Q: What surface of the target does this antibody Fv cover? The target is a 3-hydroxyacyl-CoA dehydrogenase family protein from Lactobacillaceae, possibly a single domain.

Target sequence: MLNTMLTPFLEDAAYLWGNDIVDAPTVDRTWMIGTGAPEGPFGIIDKVGLRTFYSIEQQRVADKPAYQPMLTKIKQMIDQQLLGIETGHGFYTYPDPAYLKPNFLS

Starting antibody: VH: QVQLVESGGGLVKPGGSLRLSCAASGFTISKSLMTWIRQAPGQGLEWVSYIFGGSGKAYYADSVKGRFTISRDNAKNSLFLQMNSLRVEDTAVYYCARVGDNLGFDVWGQGTTVTVSS VL: DIQMTQSPSSLSASVGDRVTITCRASQSIFFDLNWYQQKPGKAPKLLIYALDLLESGVPSRFSGSGSGTDFTLTISSLQPEDFATYYCQQTFVLSRVTFGQGTRLEIK

Predicted starting complex, target first:
């Protein structure tokens, strides 16, 4: 099932970003180059919706200190009305996000 | 409990104007991506316009740009489509819909019929 | 624009049959494909979103599959209430959301 396999993948990406290991466009670029996929995990989070992703992750990582930075950063985005595609802004700006532009992978 | 109800359809001559309304209940329209879709008699579905939650920035299909305006009234929790310079090919049932998580159009109104003829 | 082409345009089948409807995108759309059911005189109803996820309340006899450009809606055992027109839709390019032309399913 696509959702069952995606949640751990999105969570791993958000962990890296939340702890300032790698920025979101760099994670997405690396994934897209390595796999040939037309978008990466942060593009997918914008499609799922930041509120929905936040709710899922609160339950999954409630007692895991290493994941709290990503929850804090996601909550800050939600408070700024950066909800993903539904508001036209999340990790990217819609309808023409950076990851669909030809120079994103260079 | 989530519901959309369209109104404002009718018969209008070419070149005329008409304003469609869509009342939302059970959710907050100002935070949602909202859209209009039309279906000409015996034809398939055609996307017309959408408006982003929050900012309210709007986008249009090429066939209606410059003639149609999507808008919302947050206090009335309602979506609108102002249609100007109507043409015979604009004849259709017009649906409003919500774009939900993962971009499914998960709530639709019943539709309102617009007929453009002389 | 991404063109969405459905096959067949119409078909007839008997109750209990396995039915497949295909949808082809003119370019890769990843998993950003939805399926809708529309009965005569009614608004479309979301069946499947994000390629293969069933909308709440949709019977498990409906399933979606595919990859890249080629997608399939399957009804594993056709029921009388499945008489309808079915539409695919891409949401990968949001500046130009497009639907397939529809497939009319008639029950014998």
């Amino acid at each position: 099932m696509l959702n069952t396999m995606l949640t751990p993948f999105l969570e791993d990406a958000a962990y890296l970003w939340g702890n300032d290991i790698v920025d979101a466009p760099t994670v997405d670029r690396t994934w897209m180059i390595g796999t040939g996929a037309p978008e990466g995990p942060f593009g997918i989070i914008d499609k799922v919706g930041l509120r929905t992703f936040y709710s899922i992750e609160q339950q999954r990582v409630a007692d895991k200190p290493a994941y709290q930075p990503m929850l804090t950063k996601i909550k800050q985005m939600i408070d700024q009305q950066l909800l993903g595609i539904e508001t036209g802004h999340g990790f990217y700006t819609y309808p023409d996000p950076a990851y669909l532009k030809p120079n994103f992978l260079s | 409990q989530v519901q959309l109800v369209e109104s404002g359809g009718g018969l209008v001559k070419p070149g005329g104007s008409l304003r469609l309304s869509c009342a939302a209940s059970g959710f907050t329209i100002s935070k949602s991506l909202m859209t209009w879709i039309r279906q000409a008699p015996g034809q398939g579905l055609e996307w017309v316009s959408y408006i982003f939650g929050g900012s309210g920035k709007a986008y249009y299909a090429d066939s209606v740009k410059g003639r149609f305006t999507i808008s919302r009234d947050n206090a009335k929790n309602s979506l609108f489509l102002q249609m100007n310079s109507l043409r015979v090919e604009d004849t259709a049932v017009y649906y409003c819909a919500r774009v939900g998580d993962n971009l499914g159009f998960d709530v639709w109104g019943q539709g309102t019929t617009v007929t453009v003829s002389s | 624009d991404i063109q969405m082409t459905q096959s067949p345009s119409s078909l007839s089948a008997s109750v209990g049959d396995r039915v497949t409807i295909t949808c082809r995108a003119s370019q890769s759309i990843f998993f950003d494909l939805n399926w809708y059911q529309q009965k005569p005189g009614k608004a479309p109803k979301l069946l499947i979103y994000a390629l293969d996820l069933l909308e709440s309340g949709v019977p498990s006899r409906f399933s979606g599959s595919g990859s890249g450009t080629d997608f399939t809606l399957t009804i594993s055992s056709l029921q009388p209430e499945d008489f309808a027109t079915y539409y695919c839709q891409q949401t990968f390019v949001l500046s130009r959301v497009t639907f397939g032309q529809g497939t009319r399913l008639e029950i014998k």

A: It covers helical target residues, including Lys47, Val48, Ile85 and Glu86, and loops carrying Pro38, Glu39, Tyr94 and Pro95. Numbering is sequential along each chain. All structures and binding outcomes here are computed, not measured.

Q: The starting antibody is our incumbent, the best design so far. Heavy-chain Gly53 makes a backbone hydrogen bond with target Glu86, and light-chain Leu94 rests against target Ile85 and Pro95. Do heavy-chain G53E and light-chain L94E improve the fit?

A: No, predicted binding worsens sharply, and the mutant has no reliable pose. Losing glycine's flexibility or placing charge against nonpolar residues could each be responsible.

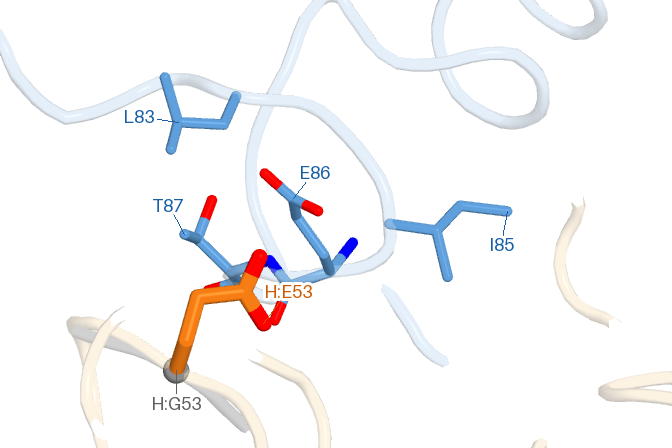
Heavy-chain G53E overlaid on the earlier pose near target Glu86, with the old side chain gray, the new one orange and target residues blue. Here and below, any dashes link polar atoms that lie close in one sampled model; the description keeps to bonds found in a majority of the models.

Q: Heavy-chain Phe52 lies against target Ile85, Thr87, Gly88, Tyr94 and Pro95. True or false: F52L favors binding relative to the incumbent.

A: False; it is predicted to disfavor binding heavily, and no dependable pose emerges. Leucine is still hydrophobic but probably cannot replace the ring's broad face.

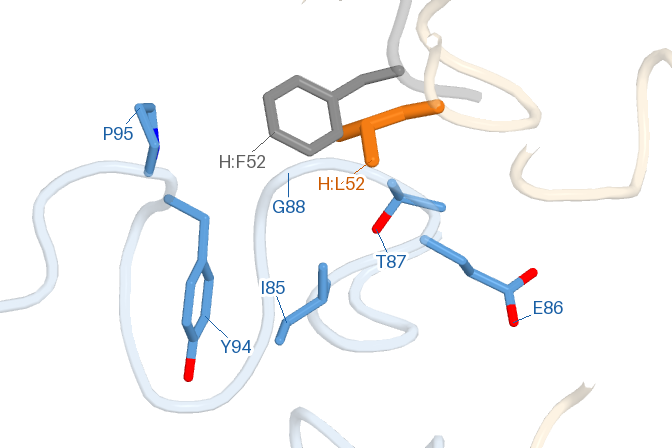
Heavy-chain F52L beside target Ile85, Tyr94 and Pro95.

Q: Heavy-chain Asn102, in CDR-H3, touches target Val48 and shares a backbone hydrogen bond with target Lys47. Would N102L bind any differently?

A: Yes, more strongly in the prediction, making this the new incumbent. Leucine keeps those contacts and also leans on Lys47, whose hydrocarbon stem likely suits a nonpolar neighbor.

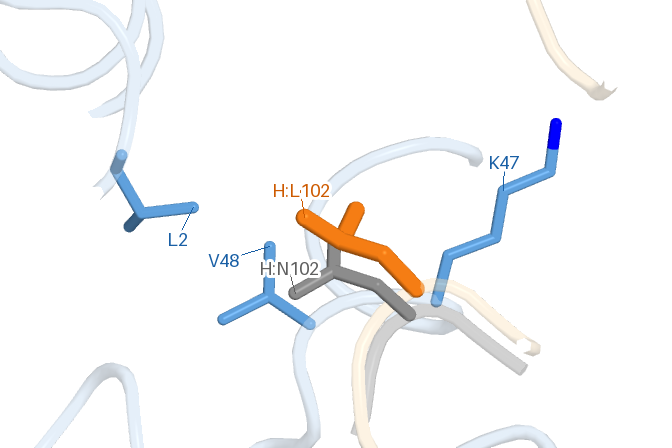
Heavy-chain N102L with target Leu2, Lys47 and Val48.

Q: Does heavy-chain F52S, replacing the ring beside target Tyr94 and Pro95, make a better or a worse binder?

A: A far worse one is predicted, with no trustworthy placement. Small, polar serine presumably leaves that patch uncovered.

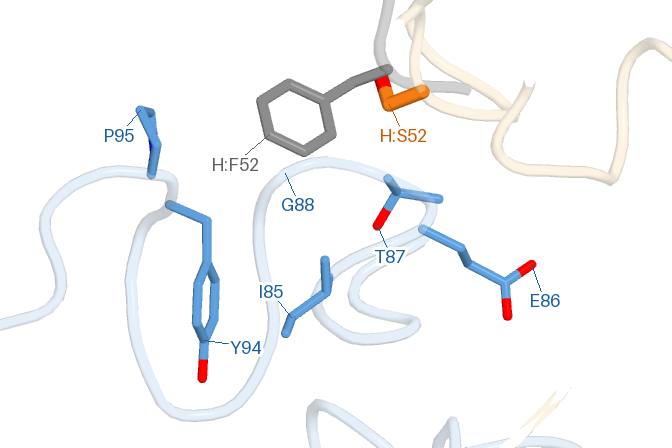
Heavy-chain F52S near target Ile85, Tyr94 and Pro95.

Q: Heavy-chain Tyr59, in CDR-H2, rests on target Pro95. Does Y59H improve complementarity?

A: No, computed binding is about unchanged, so tyrosine stays. Histidine also meets Pro95, suggesting that either ring serves.

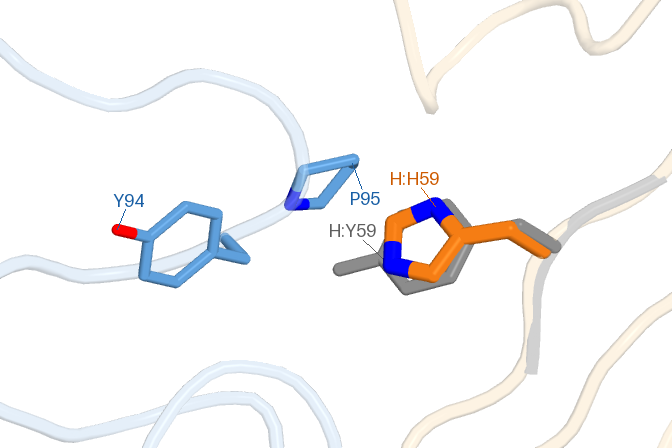
Heavy-chain Y59H beside target Tyr94 and Pro95.

Q: Heavy-chain Gly54 grazes target Thr87, and heavy-chain Asp101 hydrogen-bonds to target Thr52. True or false: G54Y with D101S favors binding.

A: False; predicted binding is essentially unaffected, and neither mutation is kept. Tyrosine reaches target Gln81, Leu83 and Thr87, while serine hydrogen-bonds to the backbone of target Val48. The mutations may each be neutral or may offset one another.

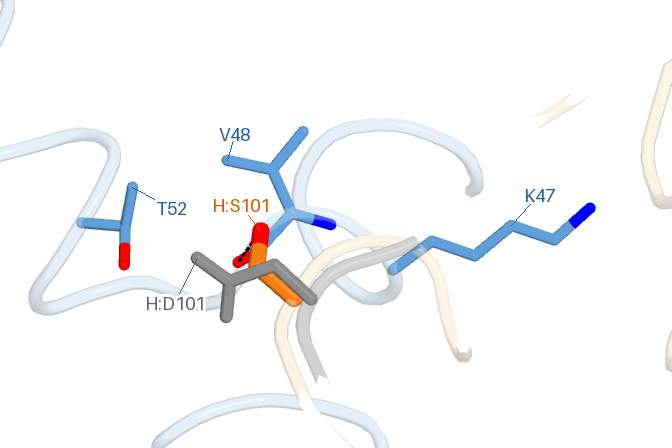
Heavy-chain D101S with target Lys47, Val48 and Thr52.

Q: Light-chain Asp32 forms a salt bridge with target Lys47 but lies near the like-charged target Glu39. Would light-chain D32Q plus heavy-chain F52T, at the ring against target Tyr94, alter binding?

A: Yes, it is expected to be much weaker, with no reliable pose. Losing the ring could suffice, given the earlier mutants, so the cost of removing the salt bridge is unknown.

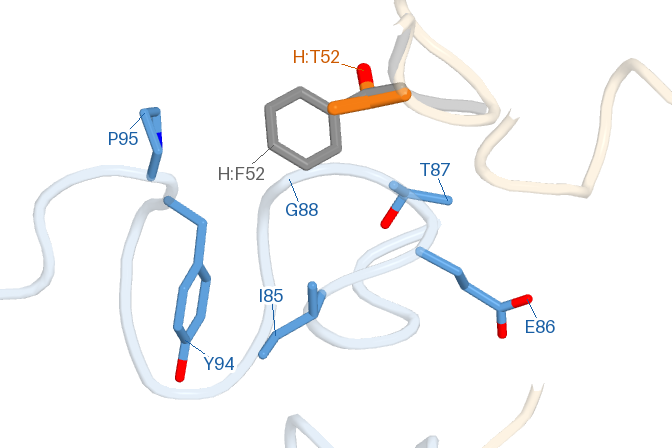
Heavy-chain F52T overlaid on the earlier pose near target Ile85, Tyr94 and Pro95.

Q: Light-chain Phe92, in CDR-L3, contacts target Pro38 and Leu100. Is F92S a better or a worse binder?

A: Far worse, by prediction. Serine only brushes Leu100, and neighboring light-chain residues lose packing against target Glu39, Lys47 and Ile85. A large ring here may help seat the light chain.

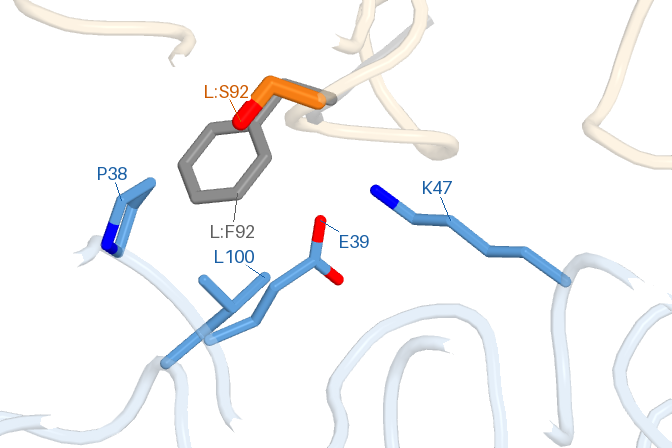
Light-chain F92S near target Pro38 and Leu100.

Q: Light-chain Phe30, in CDR-L1, spans target Ala37, Pro38 and Glu39. Does F30I improve the fit?

A: No, modelled binding worsens greatly. Isoleucine retains only Pro38, and light-chain Leu94 loses target Ile85. The shorter, branched side chain probably covers too little of the loop.

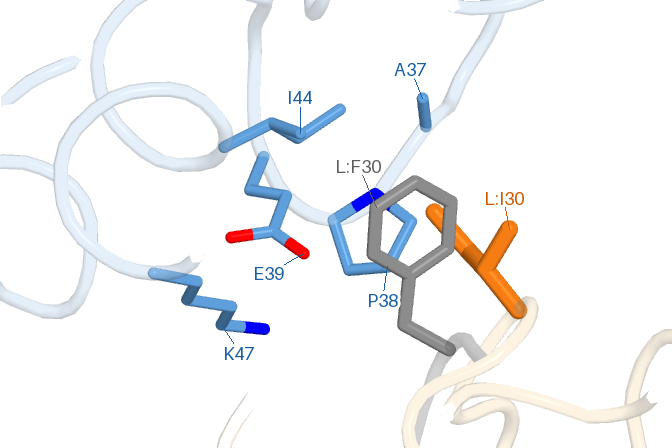
Light-chain F30I beside target Ala37, Pro38 and Glu39.

Q: Heavy-chain Leu33 sits against target Glu86, and heavy-chain Tyr59 against target Pro95. True or false: L33V with Y59S favors binding.

A: False; the pair is predicted to disfavor it. Valine still meets Glu86, but serine hardly reaches Pro95, and CDR-H3 loses hydrogen bonds to target Lys47 and Thr52. New light-chain contacts with target Glu39 and Asp96 apparently fail to compensate. Neither mutation can be blamed alone.

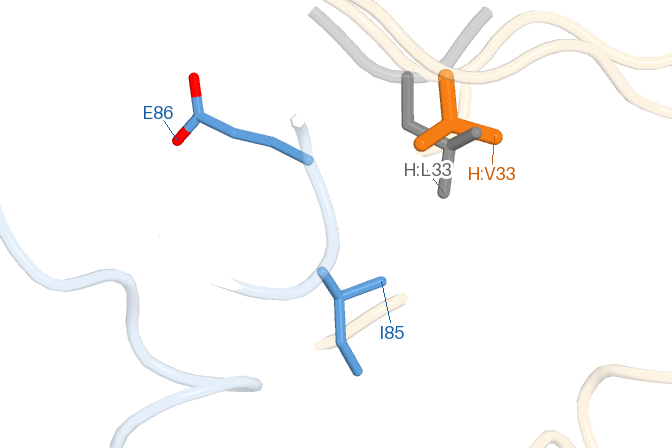
Heavy-chain L33V with target Ile85 and Glu86.

Q: Would heavy-chain F52W with light-chain F30K bind any differently? They replace the rings against target Tyr94 and Pro38, respectively.

A: Yes, far more weakly in the prediction, without a credible pose. Tryptophan may be too bulky, or lysine may cover the loop poorly; the pair does not separate these possibilities.

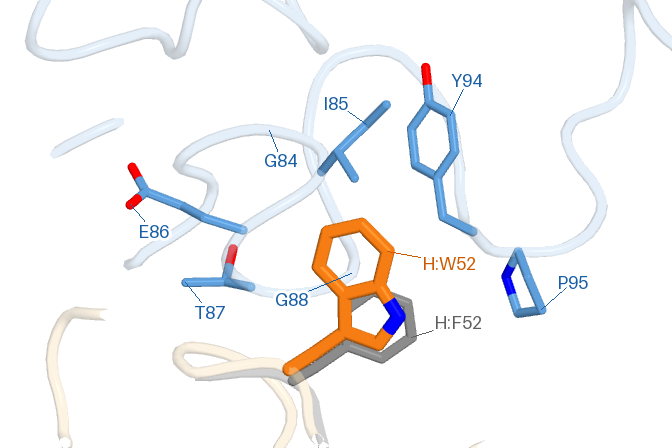
Heavy-chain F52W overlaid on the earlier pose near target Ile85, Tyr94 and Pro95.

Q: Light-chain Glu55 has no consistent target contact, while light-chain Phe92 meets target Pro38 and Leu100. Do E55Q and F92W make a better or a worse binder?

A: A better one is predicted, and both join heavy-chain N102L in the incumbent. Tryptophan keeps those contacts and adds target Glu39, though light-chain Phe30 loses target Ala37. Glutamine has no consistent contact either. The wider ring is a plausible cause, but removing a negative charge may also matter.

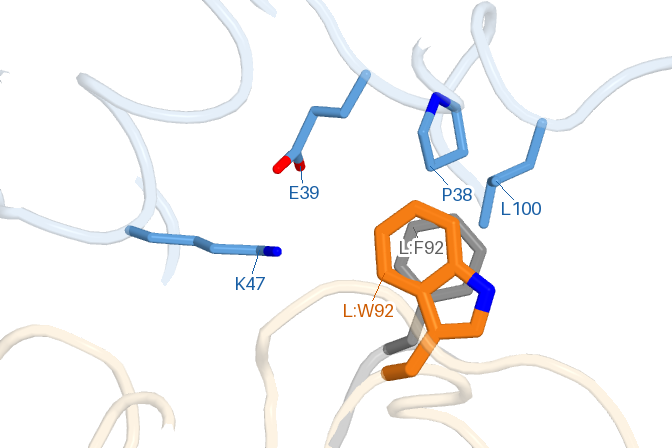
Light-chain F92W beside target Pro38, Glu39 and Leu100.

Q: Heavy-chain Asp101 now touches target Val48 and Thr52, hydrogen-bonding to the latter. Does D101S alone improve complementarity?

A: Yes, computed binding improves, and the incumbent takes the mutation. Serine hydrogen-bonds to the Val48 backbone, and heavy-chain Lys31 gains packing against target Arg51. A small, neutral group may be easier to bury. Its earlier neutral showing included heavy-chain G54Y and lacked the light-chain mutations; either difference could matter.

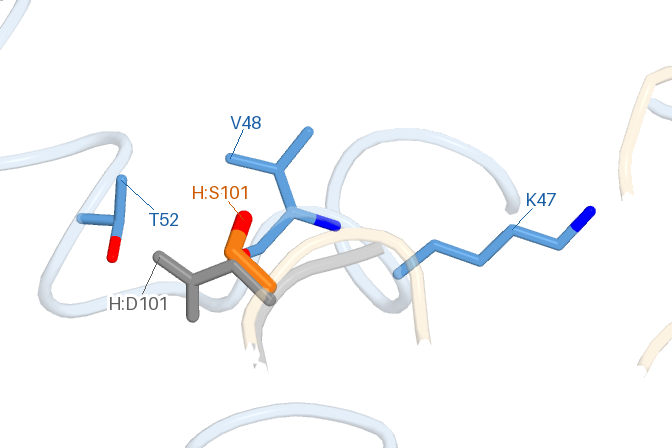
Heavy-chain D101S near target Lys47, Val48 and Thr52.

Q: Heavy-chain Ser32 skims target Glu86, and heavy-chain Leu102 now nestles against target Leu2, Lys47 and Val48. True or false: S32G with L102I favors binding.

A: False; predicted binding weakens. Isoleucine keeps Lys47 and Val48 but misses Leu2, and heavy-chain Leu33 loses a backbone hydrogen bond with Glu86. Altered branching or a looser CDR-H1 could be responsible.

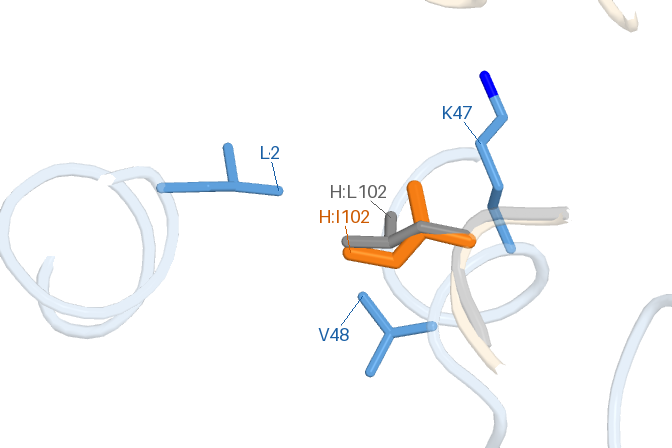
Heavy-chain L102I with target Leu2, Lys47 and Val48.

Q: Light-chain Asp32 still pairs with target Lys47, near target Glu39. Would D32W bind any differently?

A: No, essentially no differently by prediction, so aspartate stays. Tryptophan lies against both residues and hydrogen-bonds to Glu39. That, with relief of charge repulsion, may balance the lost salt bridge.

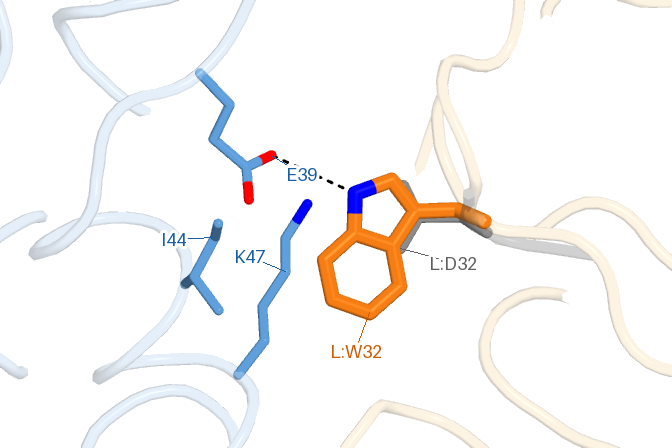
Light-chain D32W beside target Glu39, Ile44 and Lys47.

Q: Heavy-chain Leu33 meets target Glu86 through packing and a backbone hydrogen bond. Does L33H make a better or a worse binder?

A: A far worse one is expected. With no dependable pose, contacts cannot explain why, though a polar ring may fit poorly here.

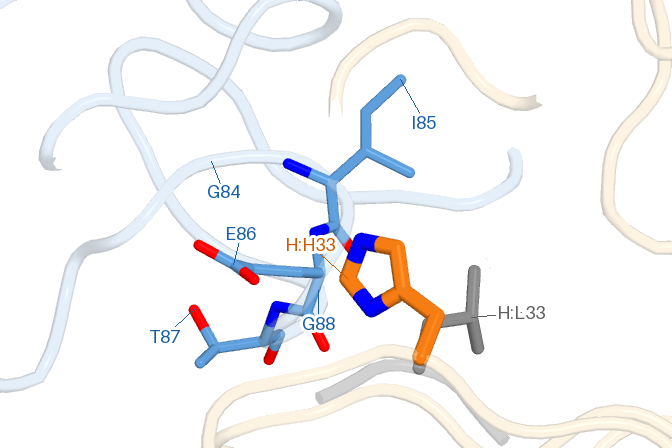
Heavy-chain L33H overlaid on the earlier pose near target Ile85 and Glu86.

Q: Which design is best overall?

A: The incumbent with heavy-chain D101S and N102L and light-chain E55Q and F92W. It is predicted to bind far better than the starting antibody, with a confidently modelled interface.

Final sequence: VH: QVQLVESGGGLVKPGGSLRLSCAASGFTISKSLMTWIRQAPGQGLEWVSYIFGGSGKAYYADSVKGRFTISRDNAKNSLFLQMNSLRVEDTAVYYCARVGSLLGFDVWGQGTTVTVSS VL: DIQMTQSPSSLSASVGDRVTITCRASQSIFFDLNWYQQKPGKAPKLLIYALDLLQSGVPSRFSGSGSGTDFTLTISSLQPEDFATYYCQQTWVLSRVTFGQGTRLEIK

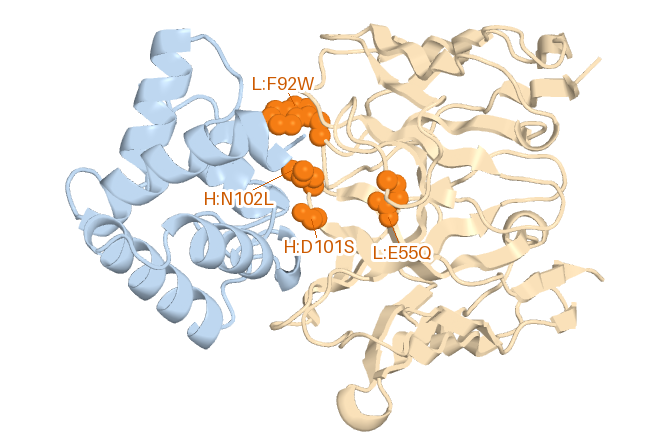
The final complex, with the target pale blue, the antibody pale orange and side chains that differ from the start as orange spheres.

Q: What does this target want from a binder?

A: The predictions favor aromatic cover on its proline-bearing loops: phenylalanine at heavy-chain 52 against target Tyr94 and Pro95, and phenylalanine at light-chain 30 with a large ring at light-chain 92 around target Pro38. Tryptophan's advantage there appears only alongside light-chain E55Q. Near target Lys47 and Val48, they favor small, neutral serine at heavy-chain 101 and nonpolar leucine at heavy-chain 102. They also favor keeping heavy-chain Leu33 against target Glu86.

Heavy-chain 59 tolerates histidine and light-chain 32 tolerates tryptophan, without predicted gain. The predictions argue against shrinking the key rings, placing histidine at heavy-chain 33, or introducing glutamates together at heavy-chain 53 and light-chain 94.